Interviewer: The target is the Gnk2-homologous domain of rice cysteine-rich receptor-like protein kinase 6: WVLCGPYPPSGNYSKNGTYQVNLDLLSTTLPKNTSSSPAMYATGTVGDVPDKVYGLALCRGDANASACERCVAAALRDAPRRCPLVKDVLVFYDLCQLRYSNRDF

The starting nanobody, numbered sequentially, is: EVQLVESGGGLVQPGGSLTLSCAASGSISSFDVMAWYRQAPGKKRELVAGISSSGDTFYMDSVKGRFTISRDNAKNSVYLQMNSLRAEDTAVYYCAALDLSRGRRGSFFDYWGQGTLVTVSS

Co-folded model of the target and the binder:
Amino acid sequence: WVLCGPYPPSGNYSKNGTYQVNLDLLSTTLPKNTSSSPAMYATGTVGDVPDKVYGLALCRGDANASACERCVAAALRDAPRRCPLVKDVLVFYDLCQLRYSNRDF
Amino acid sequence: EVQLVESGGGLVQPGGSLTLSCAASGSISSFDVMAWYRQAPGKKRELVAGISSSGDTFYMDSVKGRFTISRDNAKNSVYLQMNSLRAEDTAVYYCAALDLSRGRRGSFFDYWGQGTLVTVSS
């Protein structure tokens, strides 16, 4: 389940803009940070206001590290496809949950 | 502090129906997501159904077509209509709520109810 802009006013970002670059950078680290954490939970931030990206991911306690990493990576790939250029996105998958936002949450 | 109180659980025969209710002590229109989770004996808690503030719904595959989530903002309540119940649906059912304005936490959901037991047995 993917929710686009569940907390207004999140706004949109520009294609190839600074927010997208920061989101892409978050996507390179968050899957591994989540899957390697003992709690299967990680947060991250990338960039500076007004283009700062806050991220949170968590996996089910019964997921193995490989499944958790793949789930979080898939969520980060799917979110911008399902919610194009939306700053605040929430993803609920069976094995993992992901949020990224321009607001500290 | 918001409190969530579930009700409507009980003993029911296979093929039967139950309606679960979740009453909130505050306005549910302020929650971005409300959901039902369940935990069967010896199993992990799992997401059953969810509803967003805009009315978008989610169902796990095993309950699609049998369960319906709904919300009534005037009563500050969320409901789970459960039809065609099976033995596999036996679990404690929990209501959960997410307020995205409350910042980062160790889980997605900020508020949880105490749970209501549903037993499906012949």

Designer: Every structure and binding outcome here is predicted rather than measured.

Interviewer: Take L100W and G103I in the binder's CDR3. L100 rests against target P6, Y7 and R99, while G103 grazes target F105. Is predicted binding stronger or weaker?

Designer: Stronger, so this becomes the current lead. W100 lies across target C4, G5, P6, D88 and L90, and its backbone hydrogen-bonds to target R103. I103 makes little contact. The broad indole plausibly covers this patch better, though neither mutation is isolated.

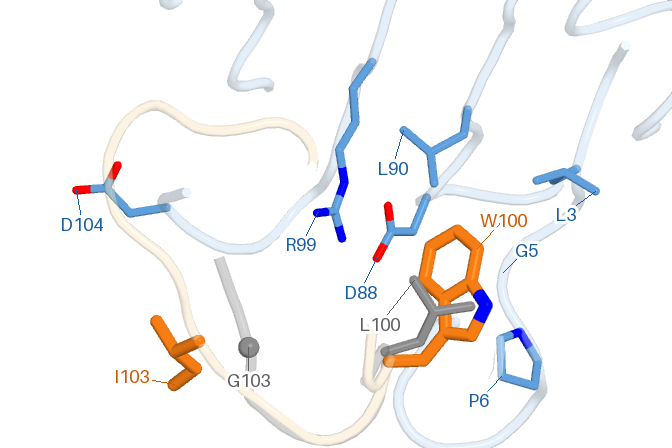
L100W and G103I near target P6, D88 and L90, with the old binder overlaid on the new pose, old side chains gray, new ones orange and target residues blue. Throughout, dashed lines are the polar contacts of just the one model drawn; the text goes by what most predictions agree on, which may be fewer bonds.

Interviewer: In CDR3, S101 brushes target P9 and R103, S107 brushes target L56 and F105, and F108 sits on the target's strands, including L56, L58, F92 and Q97. Would I regret ordering S101R, S107E and F108L?

Designer: Not really; predicted binding is unchanged, so the lead stays. R101 reaches target Y7, and L108 keeps target L56, L58 and Q97. A smaller hydrophobic residue apparently suffices there.

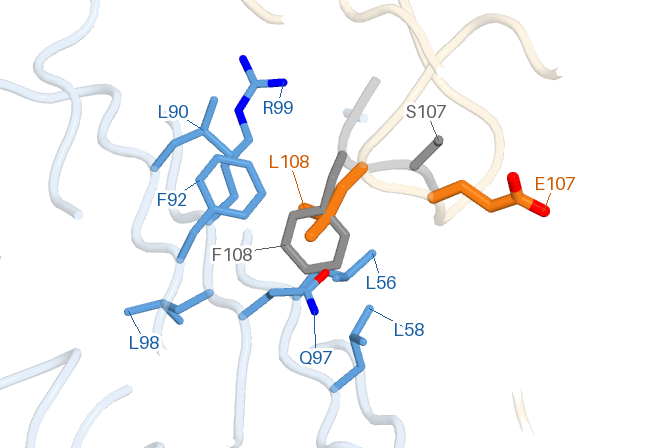
F108L and S107E near target L56, L58 and Q97.

Interviewer: Binder S52, in CDR2, grazes target W1, and S107 is similarly peripheral. Do S52T and S107G reduce affinity?

Designer: No, predicted affinity seems steady. T52 settles against target W1, while binder framework residue K44 loses its hydrogen bonds to the target backbone at P38 and A39. These changes may cancel.

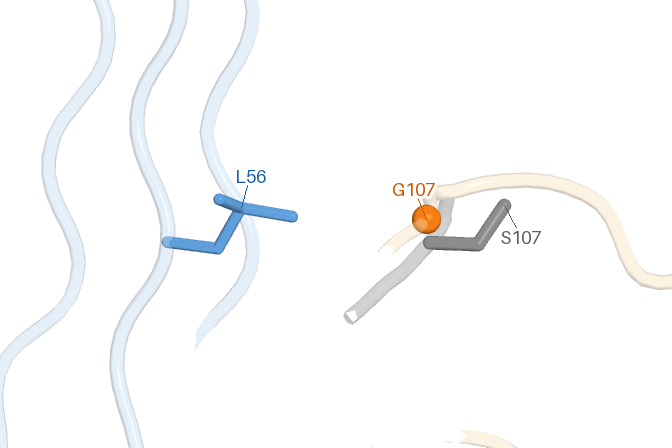
S107G beside target L56.

Interviewer: Do S101R and S107E, replacing just those two lightly engaged CDR3 serines, make a weaker binder?

Designer: No, modelled binding is unchanged. R101 meets target P8, but E107 only skims the surface, apparently without a charged partner.

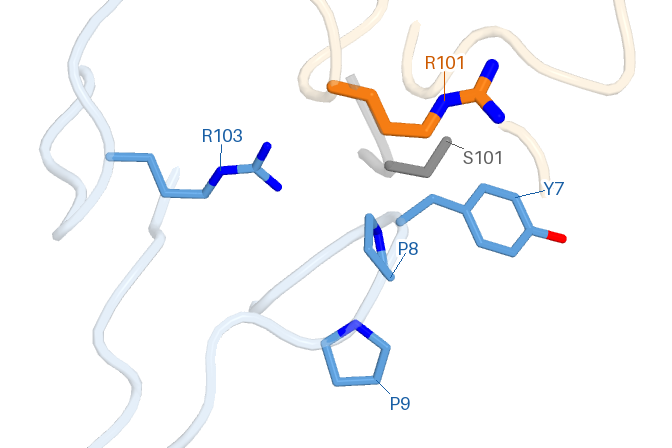
S101R near target Y7, P8 and P9.

Interviewer: CDR2's F58 nestles against target W1, F92 and Y93. Any binding penalty from F58Y, with S101R and S107D at the same serines?

Designer: None predicted, and no bonus either. Y58 keeps target W1 and hydrogen-bonds to the target backbone at Y93 and D94, perhaps an even trade for lost aromatic packing.

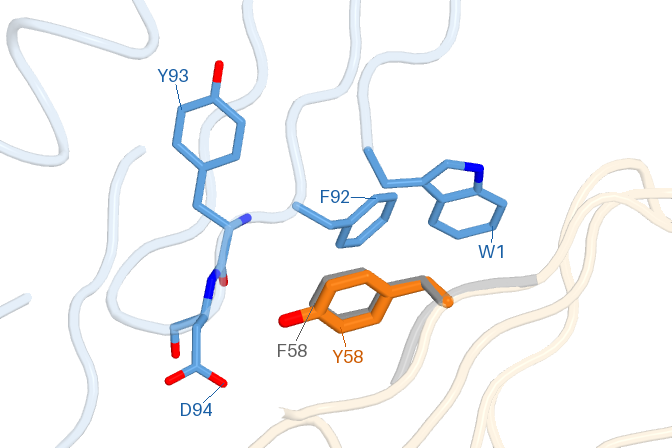
F58Y near target W1, F92, Y93 and D94.

Interviewer: In CDR3, R102 grazes target R103, while R105 and S107 graze target F105. With R102D, R105V and S107V, is binding stronger or weaker?

Designer: Weaker, in the prediction. The binder shifts, D102 holds no lasting contact, and both valines hardly engage. Making the loop less positive may matter, but no single mutation can be blamed.

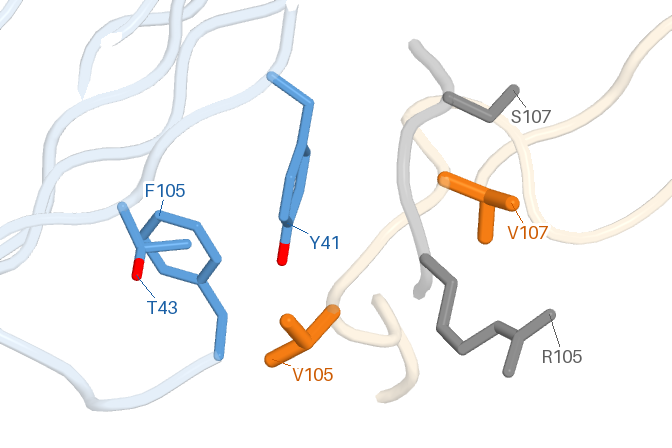
R105V and S107V near target Y41, T43 and F105, with the old binder overlaid on the new pose.

Interviewer: Would I regret S101R and F108L as a pair, changing the serine near target P9 and the ring on the target's strands?

Designer: Not really; computed binding holds level. R101 hydrogen-bonds to target Y7, and L108 retains target L56, L58, Q97 and R99, seemingly enough of the old footprint.

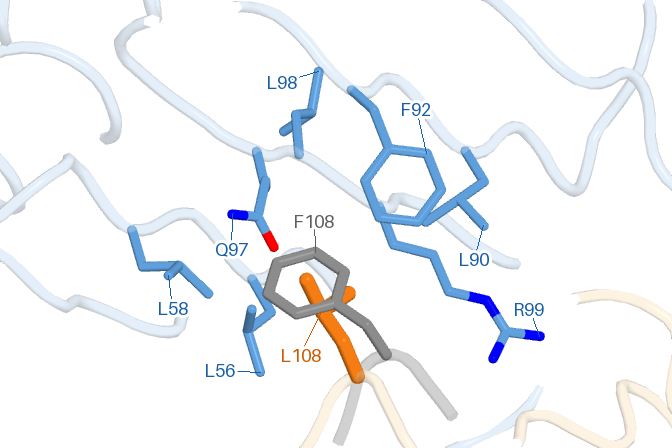
F108L against target L56, L58, Q97 and R99.

Interviewer: Binder I103 only skims target R103 and D104. Does I103V, alongside S101R and F108L, reduce affinity?

Designer: No, expected affinity is steady. V103 leans on target F105, while binder W100 gains target L3 and loses D88. The contacts seem merely redistributed.

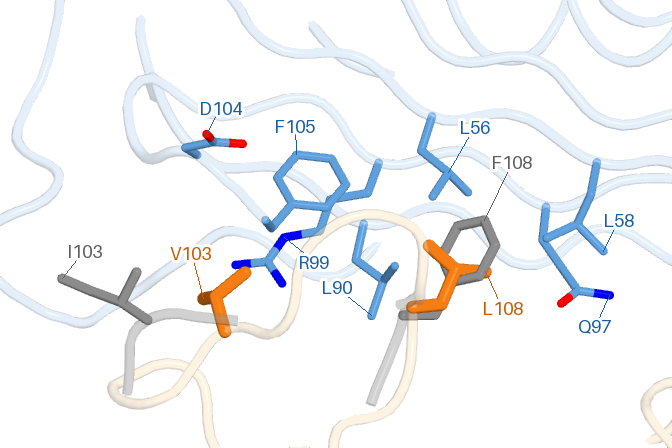
F108L and I103V near target L56, Q97 and F105.

Interviewer: Does S101R alone, where serine brushes target P9 and R103, make a weaker binder?

Designer: No, predicted binding is unchanged. Binder R101 and D32 engage target Y7, but binder K44 loses its hydrogen bonds, possibly offsetting that gain.

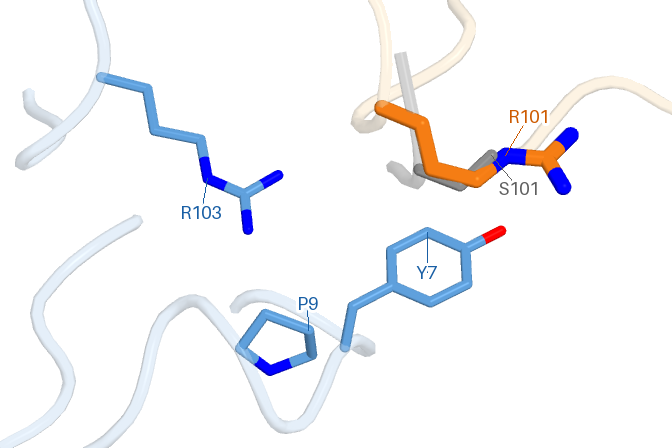
S101R near target Y7, P9 and R103.

Interviewer: CDR2's G50 grazes target W1, F58 contacts the target's W1, F92 and Y93, and CDR3's F109 also meets that F92. Any penalty from G50I, F58V and F109W?

Designer: Yes, a large predicted penalty. The binder cannot be placed reliably, so there are no new contacts to interpret. Reshaping several side chains around one aromatic patch may spoil the fit.

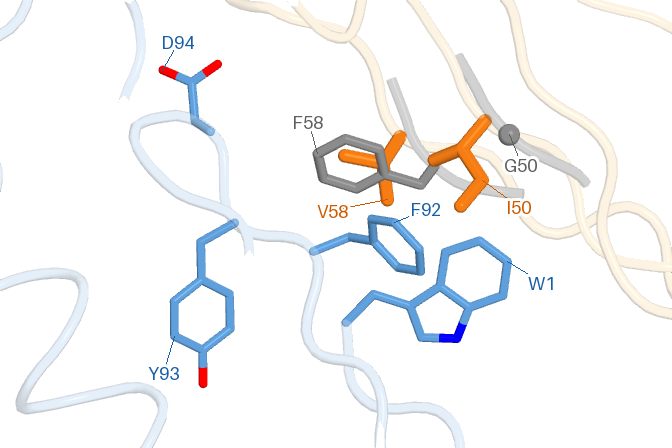
F58V and G50I near target W1, F92 and Y93.

Interviewer: Binder W100 spans the target from C4 and P6 to D88 and L90, beside the lightly engaged S101. With W100F and S101R, stronger or weaker?

Designer: Predicted binding is weaker. F100 contacts target G5, L90 and R99, and R101 meets target P8. Since S101R alone is neutral, the smaller ring's reduced reach is the likely cause.

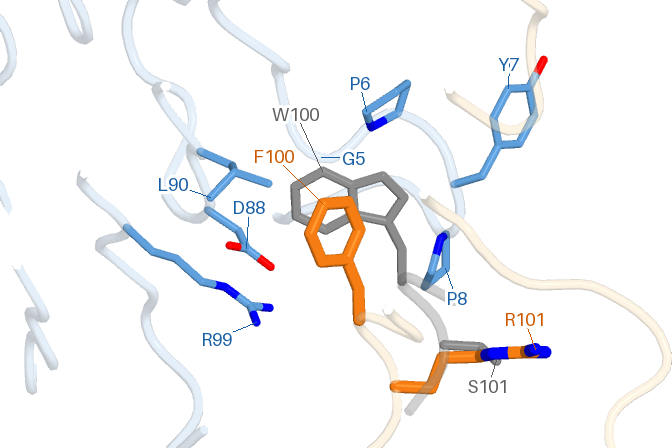
W100F and S101R near target G5, P8 and L90.

Interviewer: Would I regret W100R, S101R and F108L, replacing that tryptophan, its neighbour and the ring on the target's strands?

Designer: Probably; modelled binding gets worse. The binder moves, R100 turns to target Y7, and L108 slides toward target L90 and F92. The other two mutations are neutral together, suggesting that flexible, charged arginine cannot replace the indole.

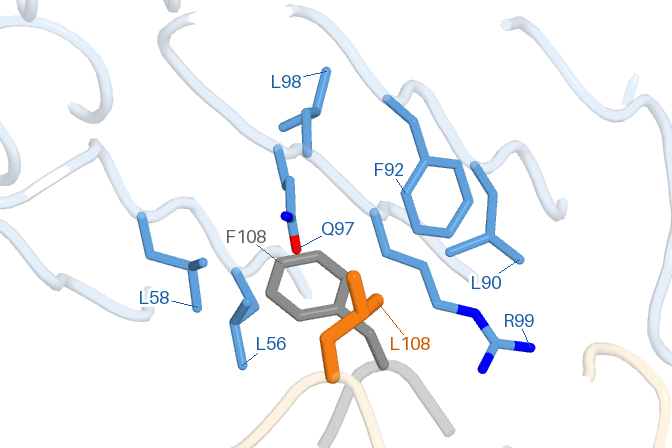
F108L near target L90, F92, Q97 and R99.

Interviewer: Binder I103 and R105 skim the target's C-terminal residues, while F108 covers its strands. Do I103Y, R105A and F108L reduce affinity?

Designer: No, computed affinity seems steady. Y103 hydrogen-bonds to target D104 and lies against target F105, while A105 stays peripheral. This edge seems tolerant of different side chains.

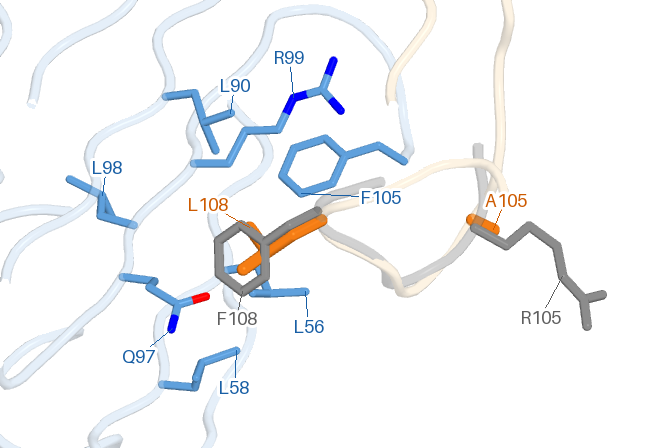
F108L and R105A near target L56, Q97 and F105.

Interviewer: Binder S52 grazes target W1, and CDR3's R104 grazes target D104 and F105. Do S52Y and R104D make a weaker binder?

Designer: Yes, far weaker by prediction, with no dependable binding arrangement. Tyrosine might crowd the interface, or aspartate might repel target D104, but contacts cannot settle it.

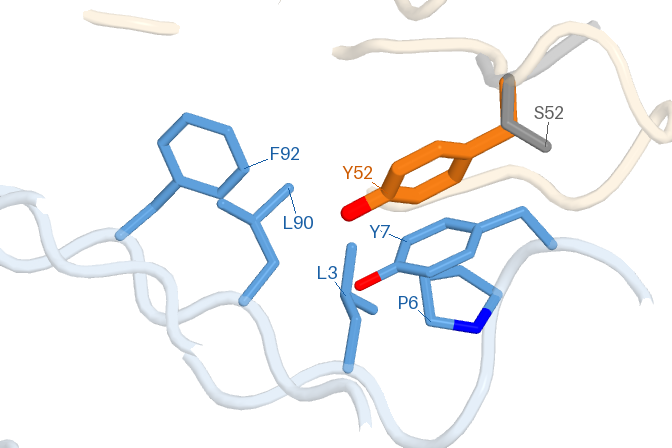
S52Y near target L3, P6 and F92, with the old binder overlaid on the new pose.

Interviewer: CDR3's D110 has no lasting target contact, S107 brushes target L56 and F105, and F108 covers the strands. Any penalty from S107E, F108L and D110S?

Designer: None; it's a predicted bonus, and all three join the current lead. L108 contacts target L56, L58, Q97 and R99, and binder W100 adds target L3 and R99. E107 stays peripheral and S110 stays unengaged, so direct contacts explain little. Removing the aspartate may help the loop settle, though that mutation is not isolated.

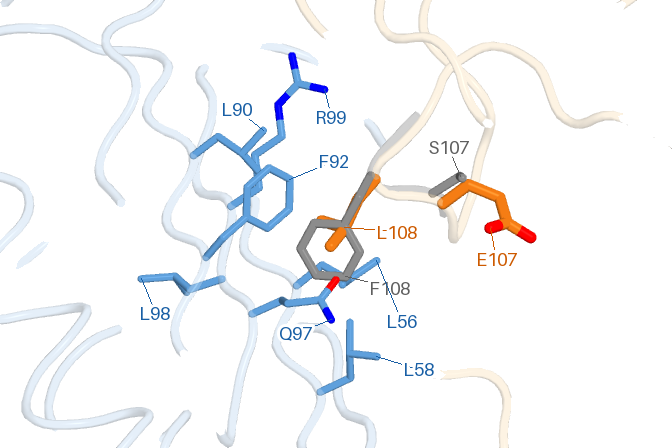
F108L and S107E near target L56, L58 and R99.

Interviewer: Binder L108 now rests on target L56, L58, Q97 and R99. With L108I, stronger or weaker?

Designer: Slightly stronger in the prediction, making this the current lead. I108 keeps target L56 and Q97, exchanging L58 and R99 for L90 and F92. Branching nearer the backbone may suit this largely hydrophobic surface a little better.

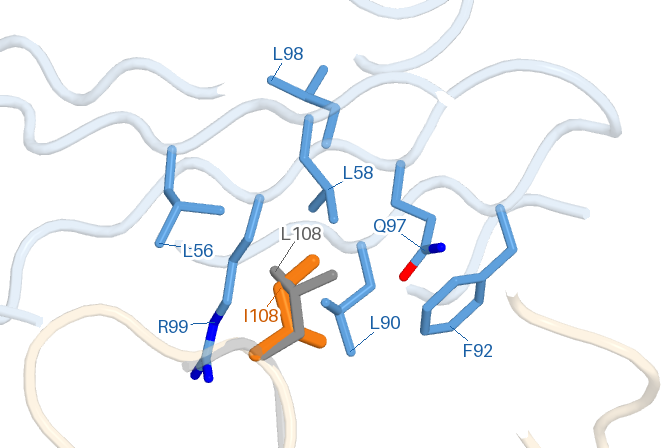
L108I among target L56, L90, F92 and Q97.

Interviewer: In this lead, binder R105 forms a salt bridge with target D104, and S101 still brushes target P9 and R103. Would I regret S101D and R105I?

Designer: Probably; predicted binding gets worse. I105 rests on target F105, and D101 gains nothing. Losing the salt bridge while adding negative charge is a plausible reason.

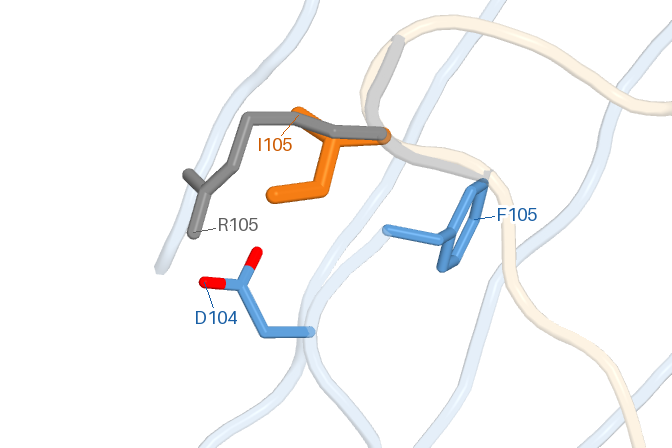
R105I beside target D104 and F105.

Interviewer: Binder F58 contacts target W1, F92 and Y93, and S101 remains at the margin. Do F58I and S101I reduce affinity?

Designer: Yes, modelled affinity decreases. Both isoleucines keep the same neighbours, but binder D56 and K44 lose hydrogen bonds to target W1 and A39, respectively. The aromatic patch may prefer a ring, although S101I could contribute.

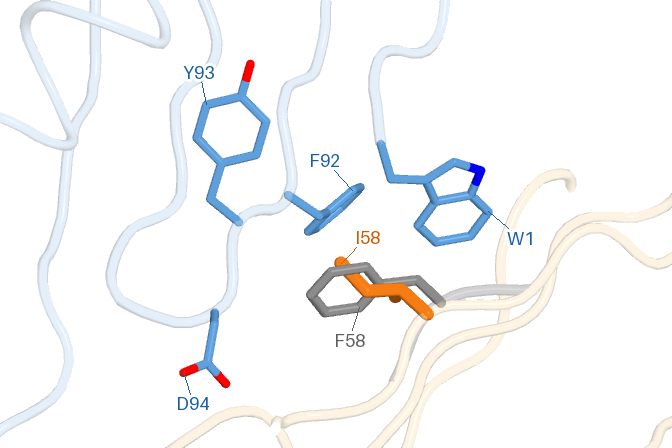
F58I near target W1, F92 and Y93.

Interviewer: Binder G50 hardly reaches target W1. Does G50I alone make a weaker binder?

Designer: No, expected binding is unchanged, so the lead stays. I50 contacts target W1 and F92, but binder V33, L47 and D56 lose interactions with that pair. The extra bulk apparently just displaces existing contacts.

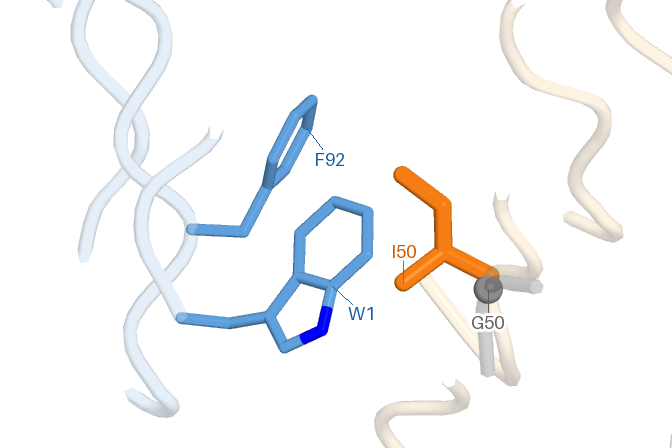
G50I beside target W1 and F92.

Interviewer: Which design is best overall?

Designer: The one carrying L100W, G103I, S107E, F108I and D110S: EVQLVESGGGLVQPGGSLTLSCAASGSISSFDVMAWYRQAPGKKRELVAGISSSGDTFYMDSVKGRFTISRDNAKNSVYLQMNSLRAEDTAVYYCAALDWSRIRRGEIFSYWGQGTLVTVSS

Its predicted binding is far better than the starting design's, with moderate confidence in the interface.

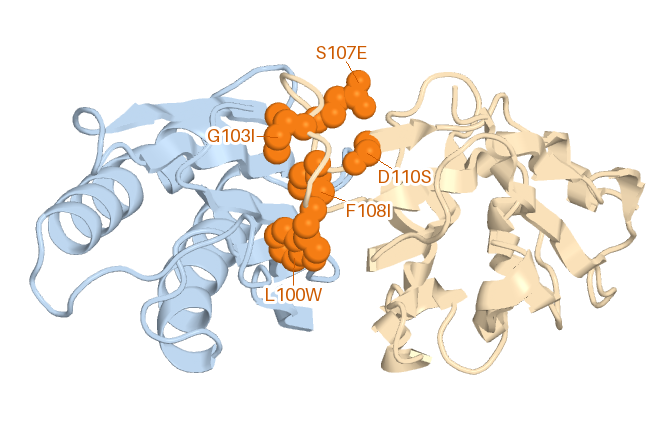
The whole final complex, with the target pale blue, the binder pale orange and side chains that differ from the start as orange spheres.

Interviewer: What does this target want from a binder?

Designer: The predictions favor tryptophan at binder position 100, spanning the target's N-terminal stretch and L90. At binder 108 they favor a hydrophobic side chain on the target's strands, with isoleucine slightly ahead of leucine. At 58, phenylalanine or tyrosine suits the patch around target W1, F92 and Y93. In the best design, binder R105 pairs with target D104, though alanine is tolerated there in an earlier combination.

They argue against phenylalanine or arginine at binder 100, and show no net reward for arginine at 101. More tentatively, because these mutations come in groups, they disfavor aliphatic residues at 58, a bulky ring at 52, and aspartate at 101, 102 or 104.